# Reshaping a minibinder against a MerR family regulator

A tyrosine on a loop stood out in the otherwise largely helical binding site of this target, a MerR family transcriptional regulator from Clostridia. A 65-residue minibinder lay against that site.

Target sequence: MNLKIKEIADLTGVTVRTLHYYDEIGLLKPGVVTETGYRLYNEDNLELLQQILFFRELDFPLIEIKEIVTSPFFDKAKALQKHRELLLKKRERLNNLINLTEKTLKGESTMSFKEFDMTEIEESMKEYAEEVQERWGNTQAYAQSRKRTSSYNKEQWAQIDAEVKGIFRTFADLSSQGLSPGSEQAQAAVKSWQNCISNHFYTCGDEMLASLGMMYTEDERFRKNLDEFGDGTAQFMSKSIEIYCTGR

Starting binder: SKMKVFYKMMETLAEVLIMNEEEFDEYFSSVKDEFFDLGVSDEEYEEIKEIHRRIMRRFQRLRRR

Predicted starting complex, target first:
Amino acid sequence: MNLKIKEIADLTGVTVRTLHYYDEIGLLKPGVVTETGYRLYNEDNLELLQQILFFRELDFPLIEIKEIVTSPFFDKAKALQKHRELLLKKRERLNNLINLTEKTLKGESTMSFKEFDMTEIEESMKEYAEEVQERWGNTQAYAQSRKRTSSYNKEQWAQIDAEVKGIFRTFADLSSQGLSPGSEQAQAAVKSWQNCISNHFYTCGDEMLASLGMMYTEDERFRKNLDEFGDGTAQFMSKSIEIYCTGR
Amino acid sequence: SKMKVFYKMMETLAEVLIMNEEEFDEYFSSVKDEFFDLGVSDEEYEEIKEIHRRIMRRFQRLRRR
Repeated sequence: MNLKIKEIADLTGVTVRTLHYYDEIGLLKPGVVTETGYRLYNEDNLELLQQILFFRELDFPLIEIKEIVTSPFFDKAKALQKHRELLLKKRERLNNLINLTEKTLKGESTMSFKEFDMTEIEESMKEYAEEVQERWGNTQAYAQSRKRTSSYNKEQWAQIDAEVKGIFRTFADLSSQGLSPGSEQAQAAVKSWQNCISNHFYTCGDEMLASLGMMYTEDERFRKNLDEFGDGTAQFMSKSIEIYCTGR
Repeated sequence: SKMKVFYKMMETLAEVLIMNEEEFDEYFSSVKDEFFDLGVSDEEYEEIKEIHRRIMRRFQRLRRR
């Protein structure tokens, strides 16, 4: 079923101007543009538009929505589950505001302001936005790394290099002491490494960290660099990372 | 130095995880001279490329679940 732009606007309640804007910015492209220039929207376009509208209900900026829905890793079912969770929190806040209004109309003396507090909802949305970027936004890591690292001078690189080597020495020391990769000490060292990458290179979520951990033992150059700090350091670090990423 | 290759591979891995096979091949071709400038041999470059491909494929397979 192919709908003209007016037909999809009437069906969805989205204005024709908004649909033109979504096409212009690459958020929602019609399935076909006819030789005479008419935009035709198909069922896949309608499904995508519904996802966009769900994110809009949660006040996501259009730029973020585009990054999310164009990711090859976007999981529609998982996104809907989280959308439902956040919408239920918004409903509860509205119910509390309605209850306060009803008490006030009945003349009950209630001087309460907690019902206006958006903190929990804002924190939940921030957590979701961070999860979305970690899960579906990895396309930005290269650009982040290039932007950050192109600005570092010689002294800054020396400081970063010393921090990195210090973390590798920590893994080597823990390994030489016979500590388990699952120990609190090893897991804390993994957290330090993840923070170091995120602070100096690119935002490094658990899935990126797990991929790096695999490379440390599969690539001879990585393995040799790490094992210069002590035999078996690469294997210990890789296993520590694996436990960290799967146990969360 | 060794650390420069280390940092370069951290960057290239982050870039390729979401690429399809055609994008991956084009990207690695585009960074080949950067690896050579760091002292990586042609044989080492091919090893690096294939390890990246294996990790990319595993990453994408796991995320489809």

All structures and changes in binding described here were predicted, not measured.

Binder helix 1 met that tyrosine, target Y202, and its hydrophobic neighbours, while helix 3 reached several charged target residues. Each trial altered the running best, initially the starting binder. Substituted residues always belong to the binder, and their contact partners to the target.

## Trial 1

K4→R/E15→L/F59→Y replaced a lysine without a steady partner, a glutamate against target Y142 and a phenylalanine against target F73. Once these substitutions were introduced, the predicted interaction strengthened, and all were kept.

R4 lay against target W157, L15 touched F73 and Y142, and Y59 hydrogen-bonded to E134. Leucine plausibly suited its aromatic neighbours better than glutamate had, though any of the three could have helped.

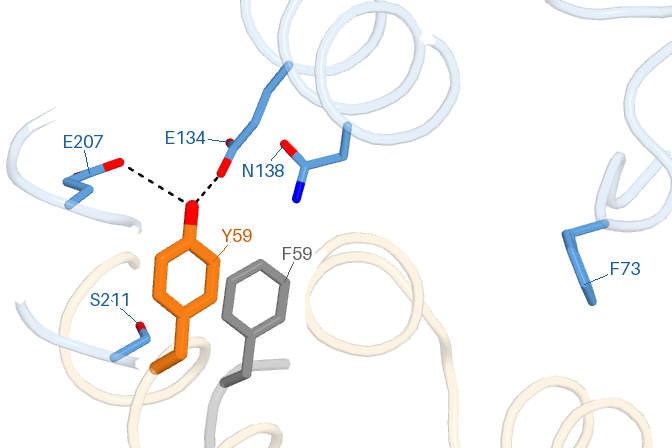
F59→Y, with the old side chain gray, the new one orange, and target residues including F73 and E134 blue. Dashes in these pictures mark polar contacts in a single prediction; some don't hold up in repeat predictions, and the text doesn't count them.

## Trial 2

Before Y7→Q/E44→Y/R63→K, Y7 nestled among target W157, I160, V164 and F201 and hydrogen-bonded to D161. E44 grazed R221, and R63 formed a salt bridge with E134. In our computational screen, the variant was predicted to weaken binding greatly, and it was dropped.

No reliable bound arrangement emerged. Losing Y7 was the likeliest cause, since glutamine cannot reproduce a ring's broad packing surface.

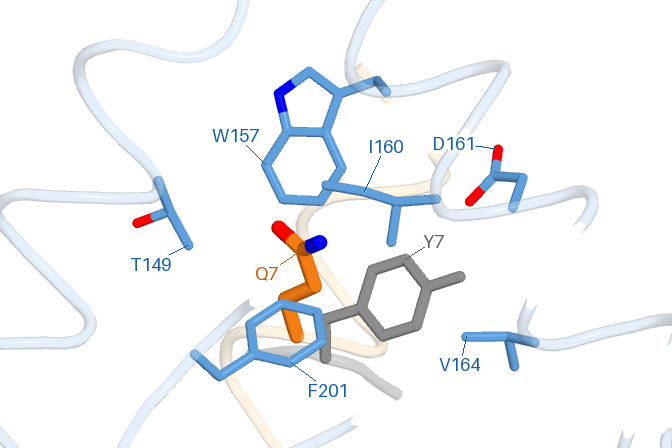
Y7→Q laid onto the earlier design's pose, near target W157, D161, V164 and F201.

## Trial 3

L15→H/V31→E/E44→D changed the leucine against target F73 and Y142, plus residues that brushed Y142 and R221. Predicted affinity was compromised, so the running best stood.

E31 and D44 gained salt bridges to target R146 and R221, but H15 lost F73. Exposed charge pairs may have been poor compensation for hydrophobic contact.

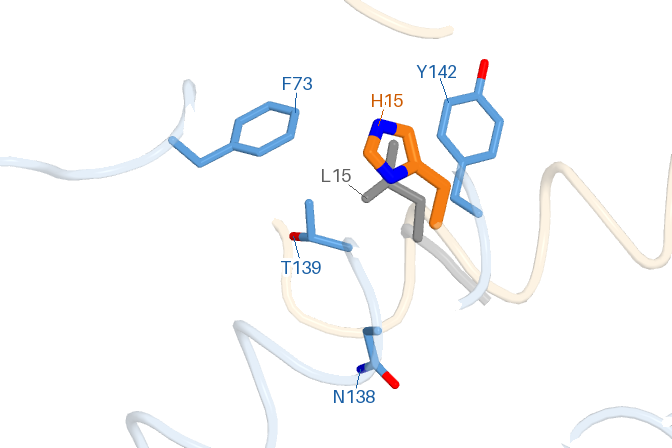
L15→H beside target F73 and Y142.

## Trial 4

F6→L/M10→Q altered helix 1, where F6 touched target F168, W193, Y216 and F222, and M10 touched W193, I197, F201 and L212. Computed scoring placed the pair above the running best, and both were carried forward.

L6 now met target R221, F222 and N225. Q10 retained the backbone hydrogen bond to Y202, lay against L212 and F222, and hydrogen-bonded to Y216. A polar group can suit hydrophobic surroundings when it finds a partner, which may have happened here, although neither substitution was tested alone.

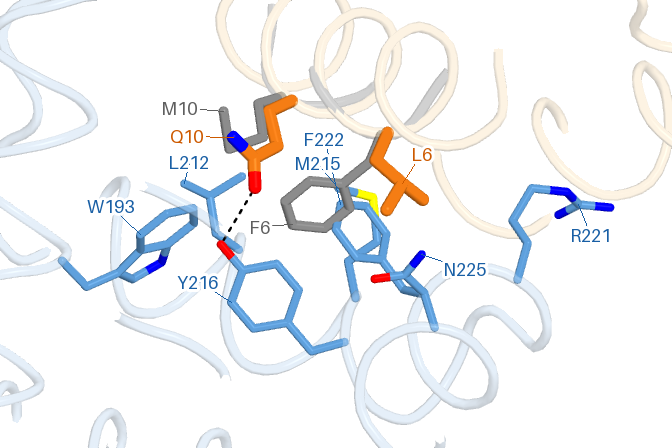
F6→L/M10→Q among target W193, L212, Y216 and F222.

## Trial 5

In L13→M/L15→F/I48→W, the outgoing L13 contacted target S211, L212 and M215, L15 contacted F73 and Y142, and I48 contacted R221. Modelled binding trailed far behind that of the running best, and the variant was discarded.

M13 held only target L212, whereas F15 added T139 and W48 hydrogen-bonded to D219. Poorer fit at position 13, or crowding by the new rings, may have outweighed those additions.

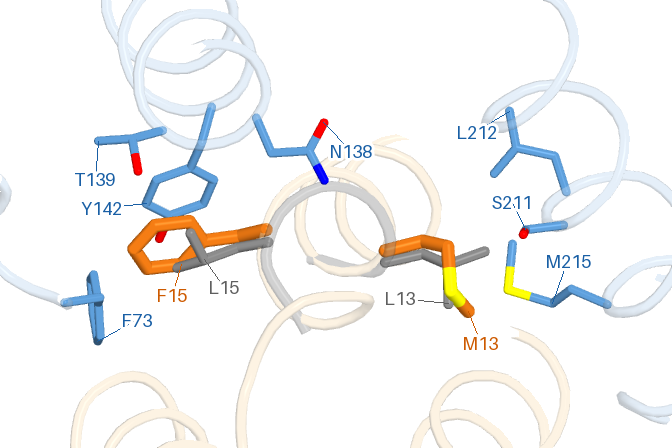
L13→M/L15→F with target F73, Y142, L212 and M215.

## Trial 6

T12→V/I18→G/R58→E replaced a threonine with no regular contact, a loop isoleucine against target E134, R135 and N138, and an arginine against M214. All told, the variant was expected to bind about as before, and it was not adopted.

V12 skimmed target Y142, G18 only grazed R135 and N138, and E58 still met M214. The isoleucine's contacts seemed dispensable, unless another substitution masked their loss.

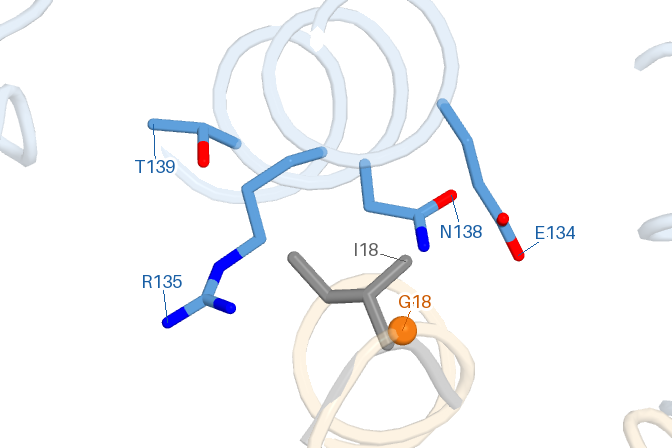
I18→G near target E134, R135 and N138.

## Trial 7

E34→D/R54→K/I55→K/R63→L involved salt bridges from E34 to target R146, R54 to E218, and R63 to E134 and E207, plus I55's packing against M214 and M215. With these substitutions in place, the predicted interaction weakened sharply, and none was kept.

Those bridges vanished, although K55 formed its own with target E218. The lost pairings, or a charge placed against the methionines, could explain the decline.

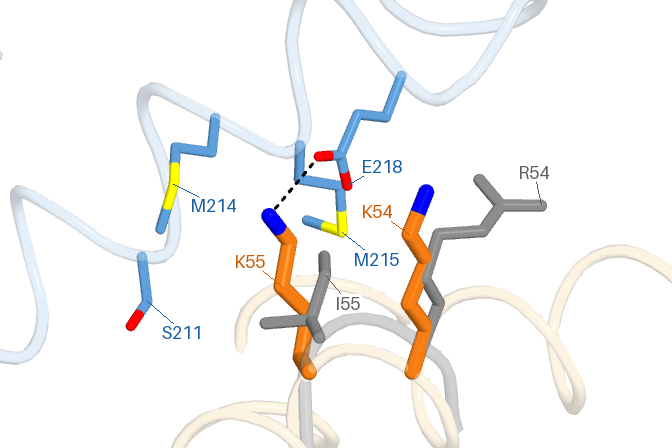
R54→K/I55→K facing target M214, M215 and E218.

## Trial 8

Before R4→V/Q10→Y/A14→E/H52→V, R4 touched target W157, Q10 hydrogen-bonded to Y216, A14 sat against Y202 and M208, and H52 brushed M215. The screen predicted much weaker binding, leaving the running best in place.

The binder could not be placed with confidence. A bulky ring at position 10 and a charge in alanine's small space were plausible causes.

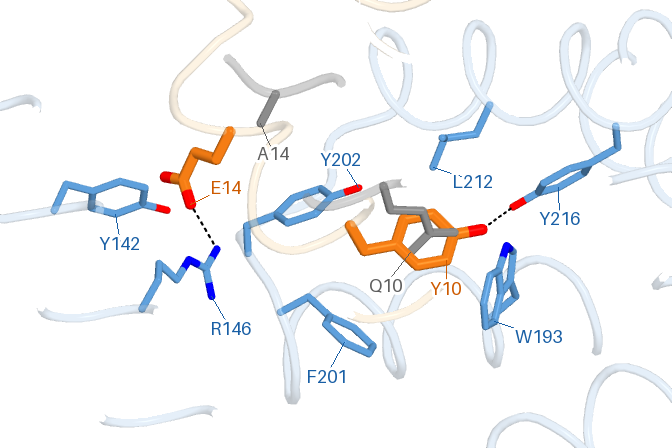
Q10→Y/A14→E near target Y202, L212 and Y216.

## Trial 9

Y7→R/E11→Q/L13→F/R58→K changed the tyrosine beside target W157, a glutamate bonded to S145 and R146, and residues resting on L212 and M214. Computed affinity was severely compromised, and the set was rejected.

No dependable complex was obtained. As in trial 2, this accompanied the removal of Y7, which suggested that the ring mattered without isolating its effect.

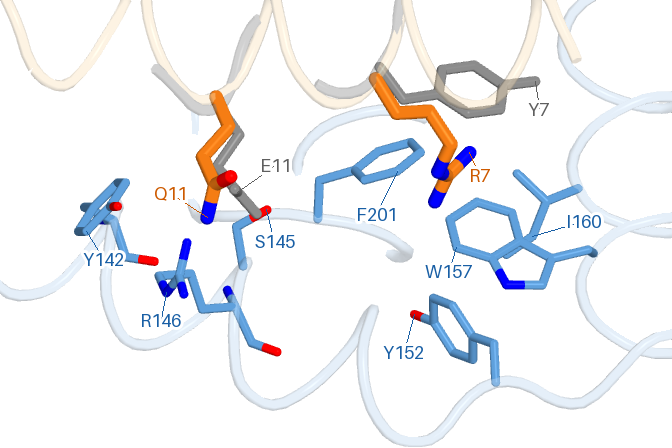
Y7→R/E11→Q laid onto the earlier design's pose, near target S145, R146, W157 and F201.

## Trial 10

K8→L/D42→E replaced a lysine close to the like-charged target R146 and an aspartate with no steady partner. Scoring put predicted binding below that of the running best, so neither was retained.

L8 just reached target R146, and E42 remained unengaged. Removing repulsion would ordinarily help, and the contacts did not explain this result.

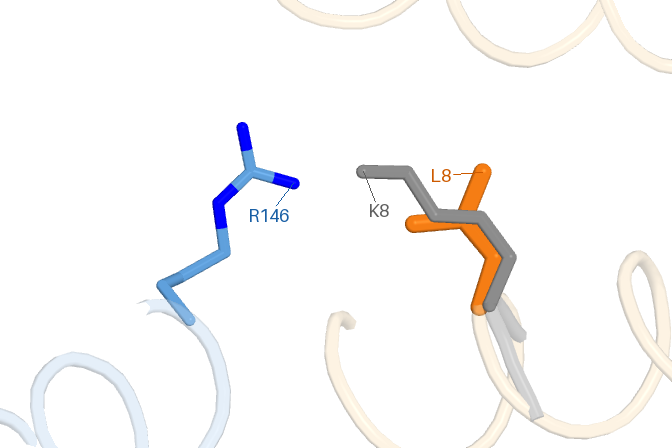
K8→L beside target R146.

## Trial 11

In K2→M/L13→V/L17→I, the original K2 paired with target E228, L13 touched S211, L212 and M215, and L17 touched M208 and S211. Modelled binding resembled that of the running best, which stayed.

M2 met target R221, while V13 and I17 lost S211 but kept their hydrophobic partners. Those partners perhaps mattered more than the serine.

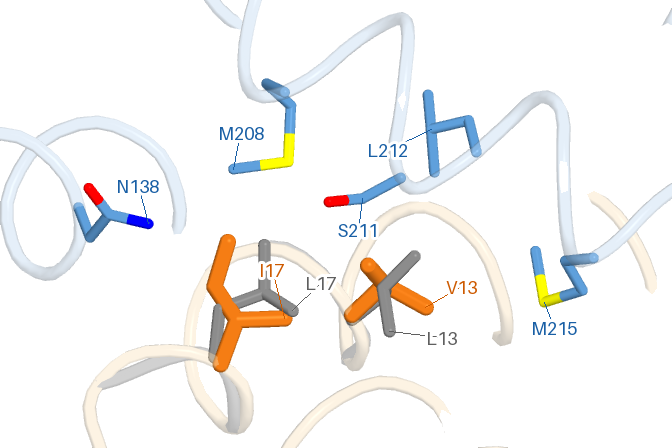
L13→V/L17→I with target M208, S211, L212 and M215.

## Trial 12

K8→F/I18→G/Y27→A/I51→V replaced the lysine near target R146, the loop isoleucine against E134, R135 and N138, a helix 2 tyrosine hydrogen-bonded to Y142, and an isoleucine against D219. All told, the variant was predicted to bind more strongly, and it became the running best.

F8 lay against target R146 and V51 added E218, while G18 made only glancing contact and A27 had no steady partner. An aromatic face can attract arginine's positive charge, which might explain the contrast with leucine in trial 10, but the accompanying substitutions prevented firm attribution.

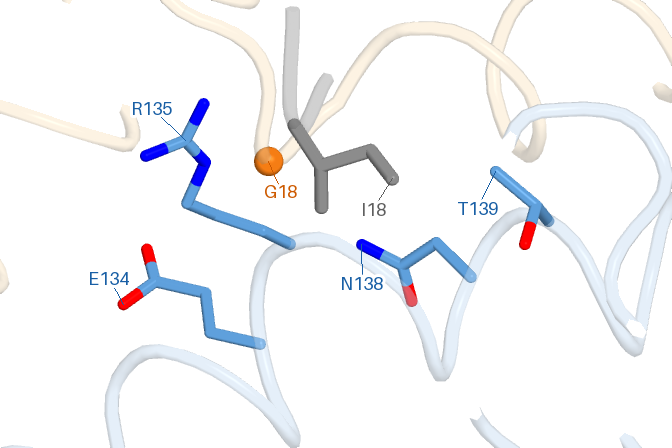
I18→G alongside target E134, R135, N138 and T139.

## Trial 13

Before L15→M/I55→A/R63→L, L15 touched target F73 and Y142, I55 touched S211, M214 and M215, and R63 paired with E134 and E207. After the substitutions, the predicted interaction persisted essentially unaltered, and they were not carried forward.

M15 kept only target Y142, A55 lost steady contact, and the salt bridges from binder positions 54 and 63 disappeared. New contacts elsewhere, including a hydrogen bond from E11 to target T149, may have compensated. This tolerance pointed toward I55→K or E34→D as the trouble in trial 7.

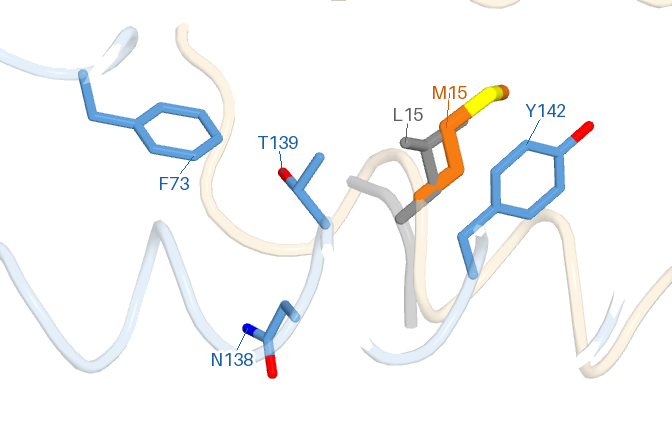
L15→M near target F73 and Y142.

## Trial 14

R4→W/L6→H/T12→L changed the arginine on target W157, the leucine against R221, F222 and N225, and a threonine brushing Y142. Our screen predicted a large loss of binding, and the variant was set aside.

W4 and L12 kept their predecessors' partners, but H6 met target F168 and F222. Binder Q10 lost its hydrogen bond to Y216, and F8 left R146. A polar histidine among aromatic residues may have unsettled helix 1.

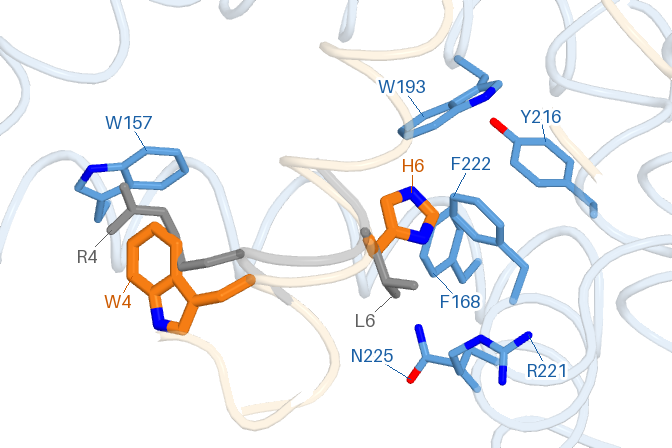
R4→W/L6→H with target W157, F168, Y216 and F222.

## Trial 15

E11→S/L13→Y replaced a glutamate engaging target Y142, S145 and R146, and a leucine against M208, S211, L212 and M215. Expected affinity was compromised, and the running best was unchanged.

S11 kept target Y142 and S145 but lacked the R146 salt bridge. Y13 retained leucine's partners and hydrogen-bonded to S211. The missing charge or the added bulk could have been responsible.

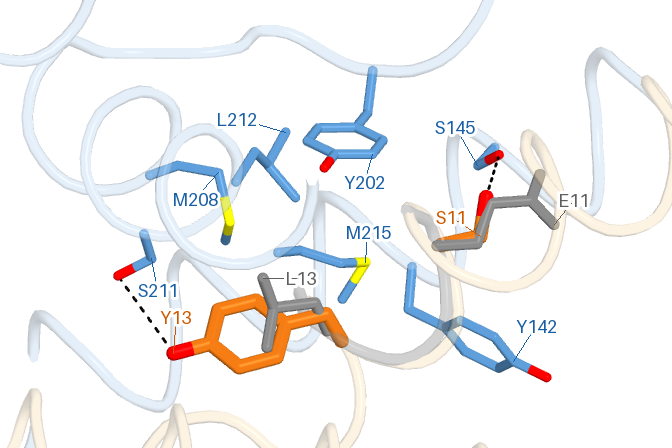
E11→S/L13→Y near target Y142, S145, S211 and M215.

## The overall best design

The trial 12 design, carrying K4→R/F6→L/K8→F/M10→Q/E15→L/I18→G/Y27→A/I51→V/F59→Y, was predicted to bind far better than the start.

Final binder: SKMRVLYFMQETLALVLGMNEEEFDEAFSSVKDEFFDLGVSDEEYEEIKEVHRRIMRRYQRLRRR

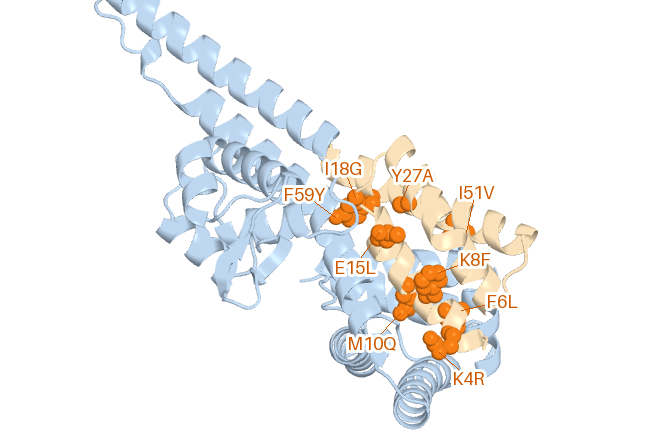
The final complex, with the target pale blue, the binder pale orange, and side chains differing from the start as orange spheres.

## What this target wants from a binder

The predictions favored an interface carried by binder helix 1, although grouped substitutions left each preference an inference. They favored tyrosine at position 7 against target W157 and D161, glutamine at 10 bonding to target Y216, and a small residue at 14 beside target Y202. Leucine suited binder positions 6 and 15, and leucine or valine suited 13. Around target R146, the preferred combination was an aromatic ring at binder position 8 and glutamate at 11.

Binder position 18 tolerated glycine, and helix 3 tolerated losing some packing and salt bridges. The predictions disfavored variants that removed Y7, put histidine at 6 or 15, introduced charge at 14 or 55, or placed tyrosine at 10 or a longer or aromatic side chain at 13.